Student: The target is a bacterial PspA/IM30 family protein: MFDELRQAFREALDNFNKELSRDQVSETADALLIEMKNEIISAKTQIAGLEDQLVKTMAEVADLAEDIVTAQRRQELARGISDEDTAGLAEDWLSKAKDQRTILLKKAGALQEEVEFRSQTIDEMYSRFKEAQLKQETLSTTSGRTAASESIKDVEELLDDLNLMAQNRTGDKTNNPTDEISVEETFQVELKELSSTQPLDVDSALDELKRRMDET

The starting minibinder is: MRRRRGLSPAQRRLREAALAVLRHEAETGDEEDAELVIRLFSYFFGVSEDEVRRIYEELRRRR

A model of the two together, with the target as the first chain:
Amino acid sequence: MFDELRQAFREALDNFNKELSRDQVSETADALLIEMKNEIISAKTQIAGLEDQLVKTMAEVADLAEDIVTAQRRQELARGISDEDTAGLAEDWLSKAKDQRTILLKKAGALQEEVEFRSQTIDEMYSRFKEAQLKQETLSTTSGRTAASESIKDVEELLDDLNLMAQNRTGDKTNNPTDEISVEETFQVELKELSSTQPLDVDSALDELKRRMDET
Amino acid sequence: MRRRRGLSPAQRRLREAALAVLRHEAETGDEEDAELVIRLFSYFFGVSEDEVRRIYEELRRRR
């Protein structure tokens, strides 16, 4: 559970600070840094799981929304040929499908809020871990130890690999002005492409129904 | 590098789903859900909600 990971990290940090109050390098302090690192990694893995669920939920919304568009067009066609029984069945299905779409959208919103909340907590944990690691490096340099530097690299690599939603801030000075412009341009192109694909599918279905209506 | 230069496969799938949802929501006209869709799209693409809202309203006018 995420709260348990956060508590375990805090306890390891508190114990680490007690070890360093003795102003000497110890294997216990090294083990506590490793424990803090492992809690951060576990927390990032939980966020990656939530992000996978968010992708799945958004895909389910997209699929359902496509079915809703199709059903609305079938309802309109049924009414155009005075088939009120078919139009009534379509209206009943549409009411339920739109409710389900709202439920899925609310689930996606909740997942996104949880990802943001947990990401902020992990950023704080990482900041505390970096501070602890620098304290250990300072003591290790005085006594000739080197192990803490490798721990920082491993955590940074993992954070980069797991960061799906906040990628633009890892390379802050390079990404902000260019990424904002590129995102808008990419969005406009992708929106155009999806619009072209979507009308084509619906037009084919409509053409088939029109053909049936012309057969007398 | 993977994140600095381009979109990961997961990010591409997410953006494709978000675009499809935005288009279909504008087409099907359920205004109760519109603010959720705008917020989620803004989150996925890093574009302000005001900009997404303008795009959403343009899509609705074309419908």

Where do they meet?

Tutor: The binder's first helix follows the target from Val55 to Val69, and its second lies along Arg101 to Glu116. All structures and binding effects here are model predictions, not experimental findings.

Student: I'm considering Gly6→Phe and Glu25→Gln in the binder. Gly6 has no lasting contact, while Glu25 forms a salt bridge with target Arg101. Worth it?

Tutor: Probably; a gain is predicted, making this variant the incumbent, our best so far. Both new residues only graze the target, but the binder resettles and its Asp30 pairs with target Lys98. That rearrangement may help, though neither substitution can be credited alone.

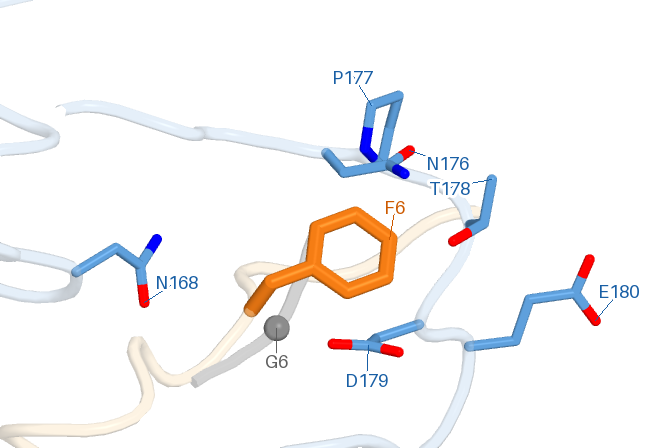
Gly6→Phe near target Asn176 and Thr178, with the old side chain gray, the new orange and target residues blue. Here and below, any dashes link polar atoms that lie close in one sampled model; the discussion ignores those that don't recur across predictions.

Student: Arg3 brushes target Pro177, and Leu19 has no steady partner. Could Arg3→Lys with Leu19→Arg weaken the interaction?

Tutor: Unlikely; predicted binding stays similar, so the incumbent stands. Lys3 is free and Arg19 meets target Leu194, but packing lost along the first helix may offset that.

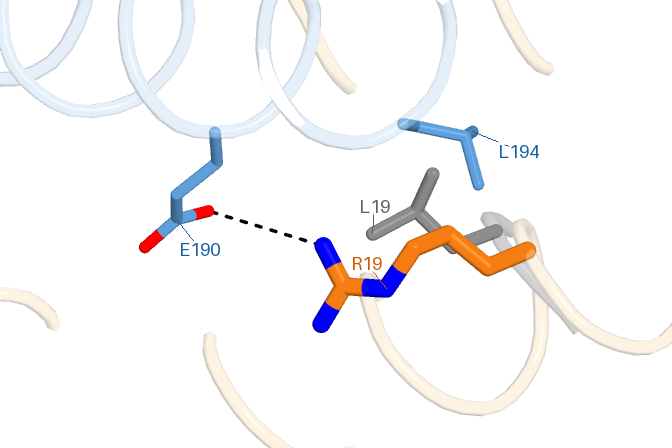
Leu19→Arg with target Glu190 and Leu194.

Student: Ala20 skims target Ala62, and Glu27 touches target Val69 and pairs with Arg73. Would Ala20→Met with Glu27→Asp hold more firmly?

Tutor: No, about as firmly in the model, and neither is kept. Met20 lies against target Ala62 and Glu66, while the shorter Asp27 loses both partners. Gain and loss may cancel.

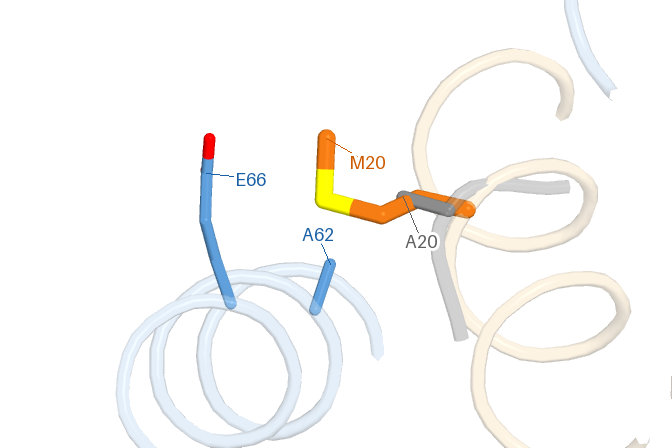
Ala20→Met with target Ala62 and Glu66.

Student: Leu14 rests on target Leu54, Val55 and Met58. After Leu14→Phe and Glu27→Val, does binding go down?

Tutor: Yes, it is predicted to fall. Phe14 misses target Leu54, and Val27 reaches neither Val69 nor Arg73. Since Asp27 also loses those contacts without an overall drop, the rigid ring may share the blame.

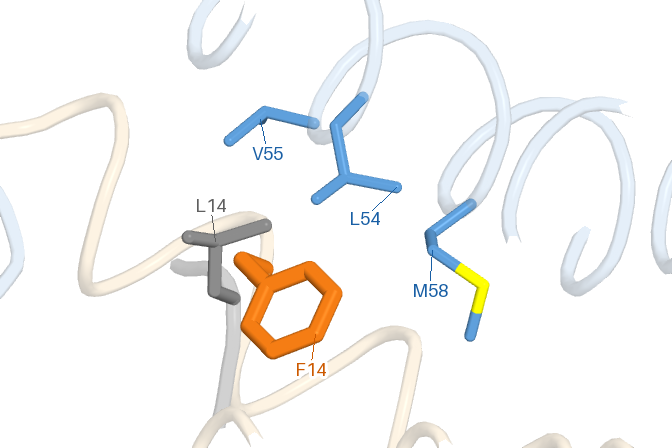
Leu14→Phe with target Leu54, Val55 and Met58.

Student: Arg4 has no stable contact, and Ala20 still only skims target Ala62. Are Arg4→Ser and Ala20→Arg worthwhile?

Tutor: Probably; predicted binding improves, and this becomes the incumbent. Ser4 stays free, while Arg20 covers target Ala62 and forms salt bridges with Asp63 and Glu66. A long, positive side chain suits that acidic patch, making it the likelier contributor.

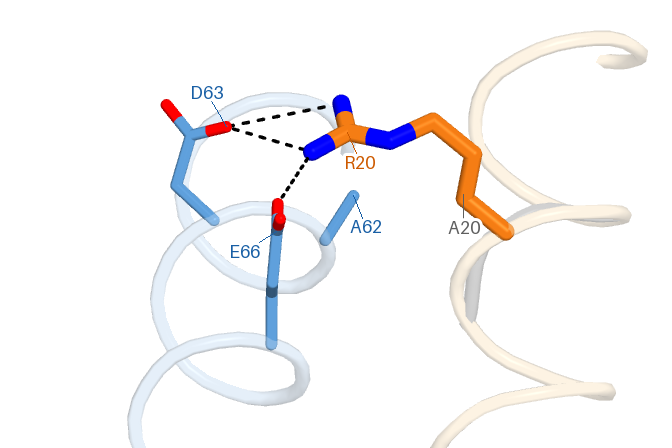
Ala20→Arg with target Ala62, Asp63 and Glu66.

Student: Arg20 holds that patch, and Phe44 sits against target Leu54, Met58 and Gln112. Could Arg20→Phe with Phe44→Lys weaken things?

Tutor: Yes, the predicted loss is large. Phe20 touches target Ala62 and Glu66 but cannot form salt bridges. Lys44 pairs with target Glu51 but abandons the hydrophobic patch. Both probably mismatch their surroundings, though their costs can't be separated.

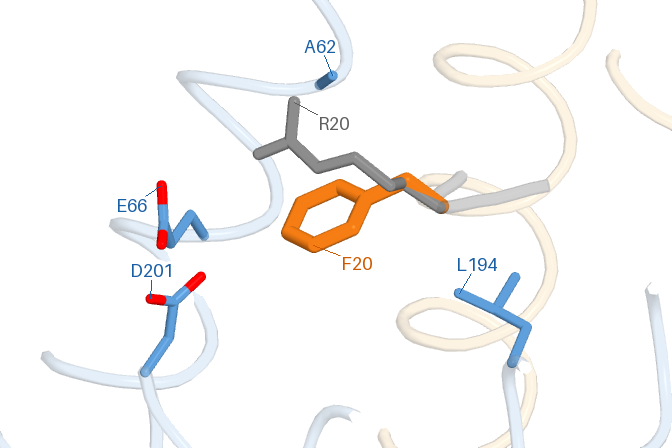
Arg20→Phe with target Ala62, Glu66, Leu194 and Asp201.

Student: His24 lies over target Ala65, Glu66 and Val69, and Asp30 pairs with target Lys98 and Arg101. Would His24→Met with Asp30→Glu grip harder?

Tutor: No, the modelled grip loosens. Met24 keeps the same neighbors, but Glu30 retains only Lys98. The longer acid may be poorly placed for Arg101.

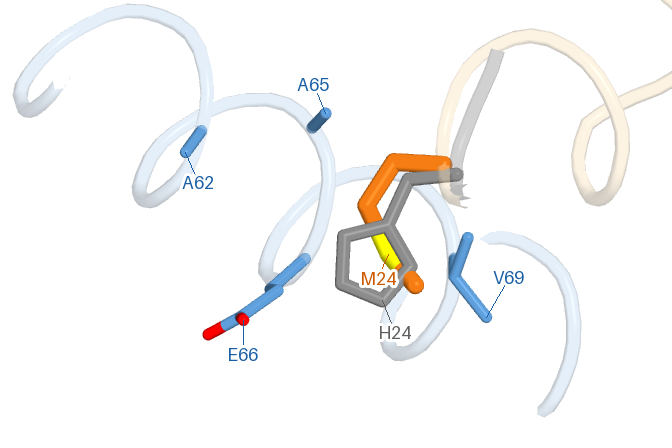
His24→Met with target Ala62, Ala65, Glu66 and Val69.

Student: Arg15 has no regular partner. Asp33 pairs with target Arg101, hydrogen-bonds to Thr102 and touches Leu105. Does binding drop with Arg15→His and Asp33→Gly?

Tutor: Yes, sharply in the prediction. His15 remains free, and Gly33 merely grazes target Leu105. Losing the aspartate's polar network is the likely cause, and glycine may also loosen the second helix.

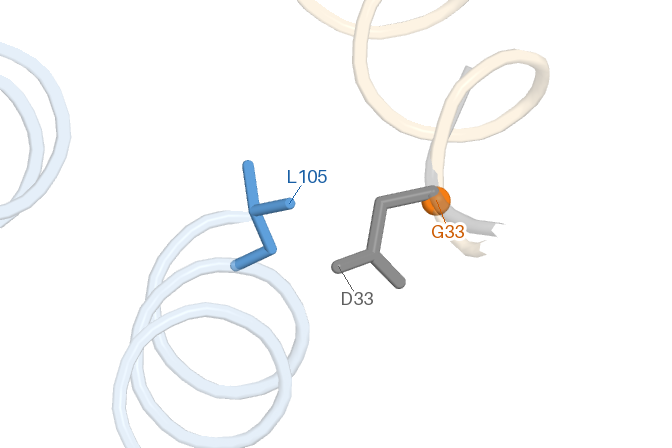
Asp33→Gly with target Leu105.

Student: Arg5 makes no lasting contact, and Glu32 sits near the like-charged target Asp99. Is it worth trying Arg5→Met and Glu32→Asp?

Tutor: Not for binding; no change is expected, so the incumbent stays. Met5 brushes target Asp179 and Ile181. Asp32 gains a backbone hydrogen bond with target Arg101, but binder Asp33 loses one to target Thr102's backbone, perhaps an even trade.

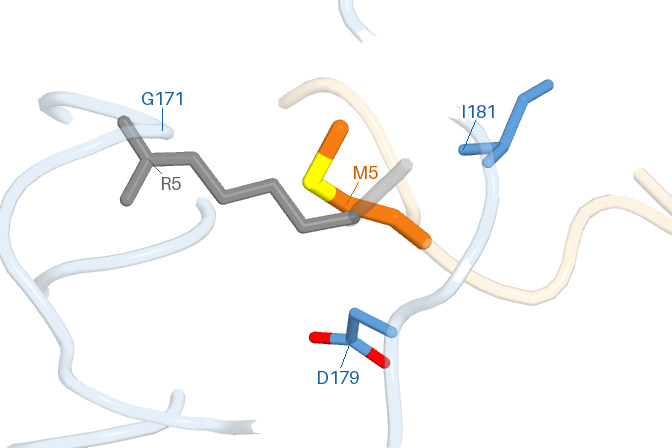
Arg5→Met with target Gly171, Asp179 and Ile181.

Student: Ala17 touches target Met58, and Asp30 bridges target Lys98 and Arg101. Could Ala17→Gly with Asp30→Ser weaken binding?

Tutor: Yes, weakening is predicted. Gly17 hardly reaches target Met58, Ser30 forms neither salt bridge, and binder Asp33 also loses its bridge to target Arg101. Reduced packing and lost charge pairing could both contribute.

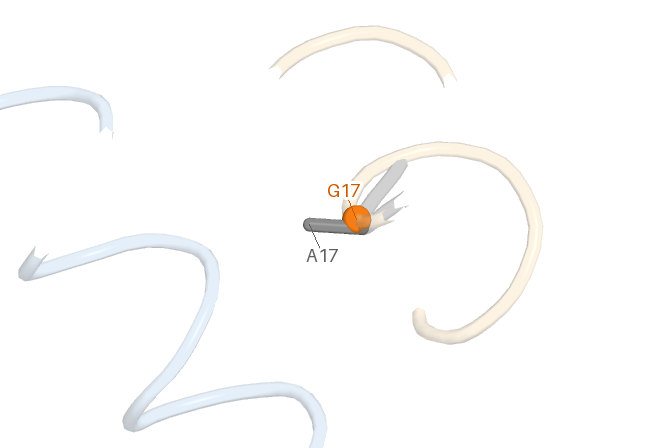
Ala17→Gly, with no target residue close enough to draw.

Student: Again Ala17 touches target Met58, and Leu19 lacks a partner. Would Ala17→Leu with Leu19→Ile hold more tightly?

Tutor: Yes, the model has it holding more tightly, and it becomes the incumbent. Leu17 spans target Met58 and Ala59, while Ile19 meets target Leu209. Extra buried hydrophobic surface is a plausible reason, at either position or both.

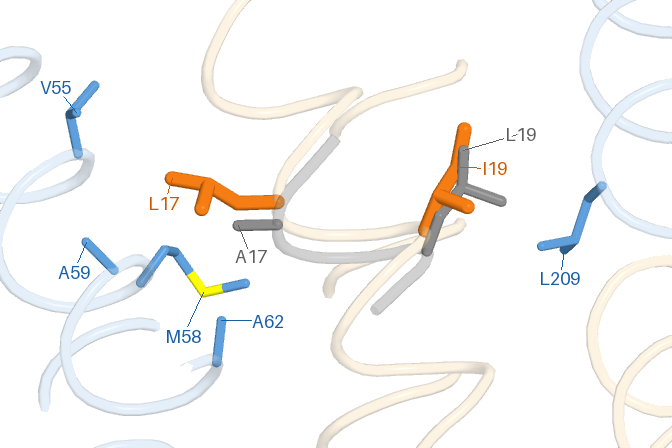
Ala17→Leu and Leu19→Ile with target Val55, Met58, Ala59, Ala62 and Leu209.

Student: Val21 nestles against target Met58, Val61 and Ala62, and Leu36 against target Leu105. Do Val21→Ile and Leu36→Ile lower binding?

Tutor: No, predicted binding stays level, and the incumbent remains. Both isoleucines keep the same partners, so these sites seem to tolerate similar hydrophobic shapes.

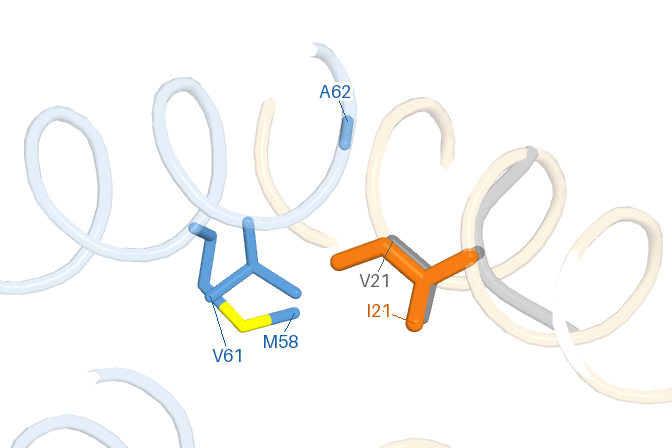
Val21→Ile with target Met58, Val61 and Ala62.

Student: Phe6 now grazes target Glu190 and Glu193, and Leu22 has no steady contact. Would Phe6→Tyr with Leu22→His pay off?

Tutor: Probably not; binding is predicted to fall. Tyr6 meets target Leu164 and Gln167, and His22 stays off the target. Elsewhere, binder Gln25 loses a hydrogen bond to target Arg101, and binder Phe44 leaves target Gln112. The previous variant loses those too without penalty, so the contacts don't explain this.

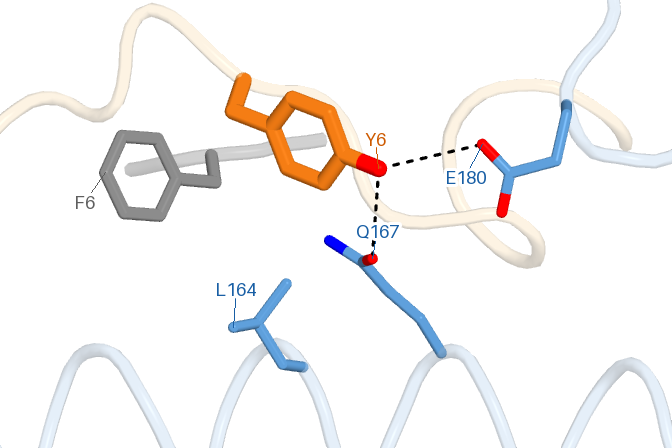
Phe6→Tyr with target Leu164, Gln167 and Glu180.

Student: His24 covers target Ala65, Glu66 and Val69, and Thr28 touches target Val69 and Gln72. Might His24→Leu with Thr28→Ser weaken the interaction?

Tutor: Unlikely; it should stay similar by prediction, leaving the incumbent in place. Both lose target Val69, but Ser28 gains a backbone hydrogen bond with target Gln72, which may compensate.

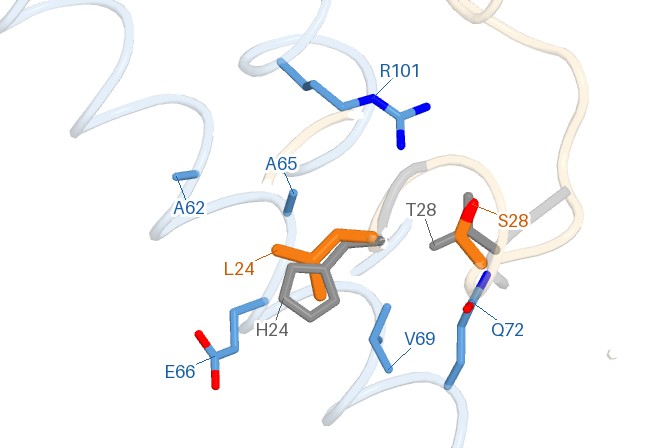
His24→Leu and Thr28→Ser with target Ala62, Ala65, Glu66, Val69, Gln72 and Arg101.

Student: With Val21 on target Met58, Val61 and Ala62, and Thr28 on target Val69 and Gln72, would combining Val21→Ile and Thr28→Ser bind more firmly?

Tutor: No, the computed hold is about the same, so neither is kept. Ile21 preserves its neighbors, and Ser28 again trades packing for the bond with target Gln72, apparently evenly.

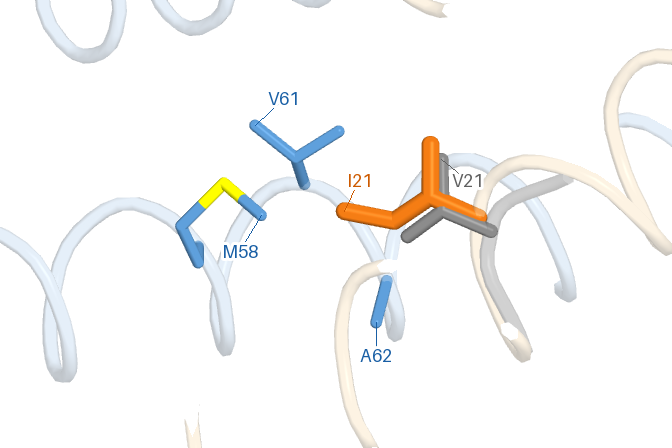
Val21→Ile with target Met58, Val61 and Ala62.

Student: Which design is best overall?

Tutor: The incumbent, carrying Arg4→Ser, Gly6→Phe, Ala17→Leu, Leu19→Ile, Ala20→Arg and Glu25→Gln. It is predicted to bind far better than the start, with a confidently modelled interface: MRRSRFLSPAQRRLRELAIRVLRHQAETGDEEDAELVIRLFSYFFGVSEDEVRRIYEELRRRR

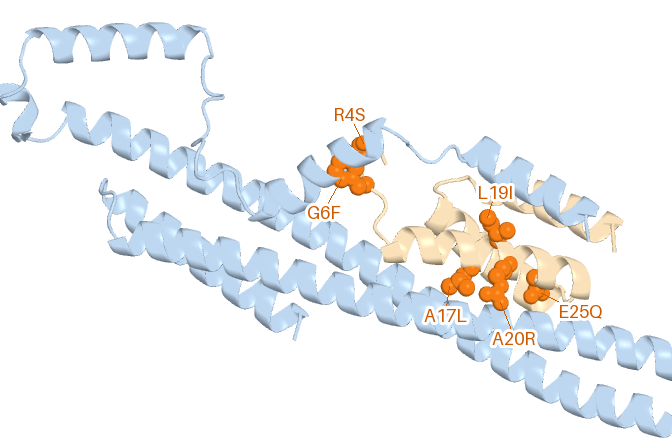
The final complex, with the target pale blue, the binder pale orange and side chains that differ from the start as orange spheres.

Student: So what does this target want?

Tutor: The predictions favor hydrophobic side chains around target Met58, supplied by binder Leu14, Leu17, Phe44 and valine or isoleucine at 21. Binder Leu36 and Val37 cover target Leu105, and Ile19 reaches target Leu209.

They also favor complementary charges: binder Arg20 against target Asp63 and Glu66, and binder Asp30 and Asp33 around target Arg101. Binder positions 24 and 28 appear more flexible.

Variants with glycine at binder position 17 or 33, lysine at 44, phenylalanine at 14 or 20, or a replacement for Asp30 fare worse in the model, so those are best avoided. Because the substitutions come in pairs, each single-position preference remains an inference.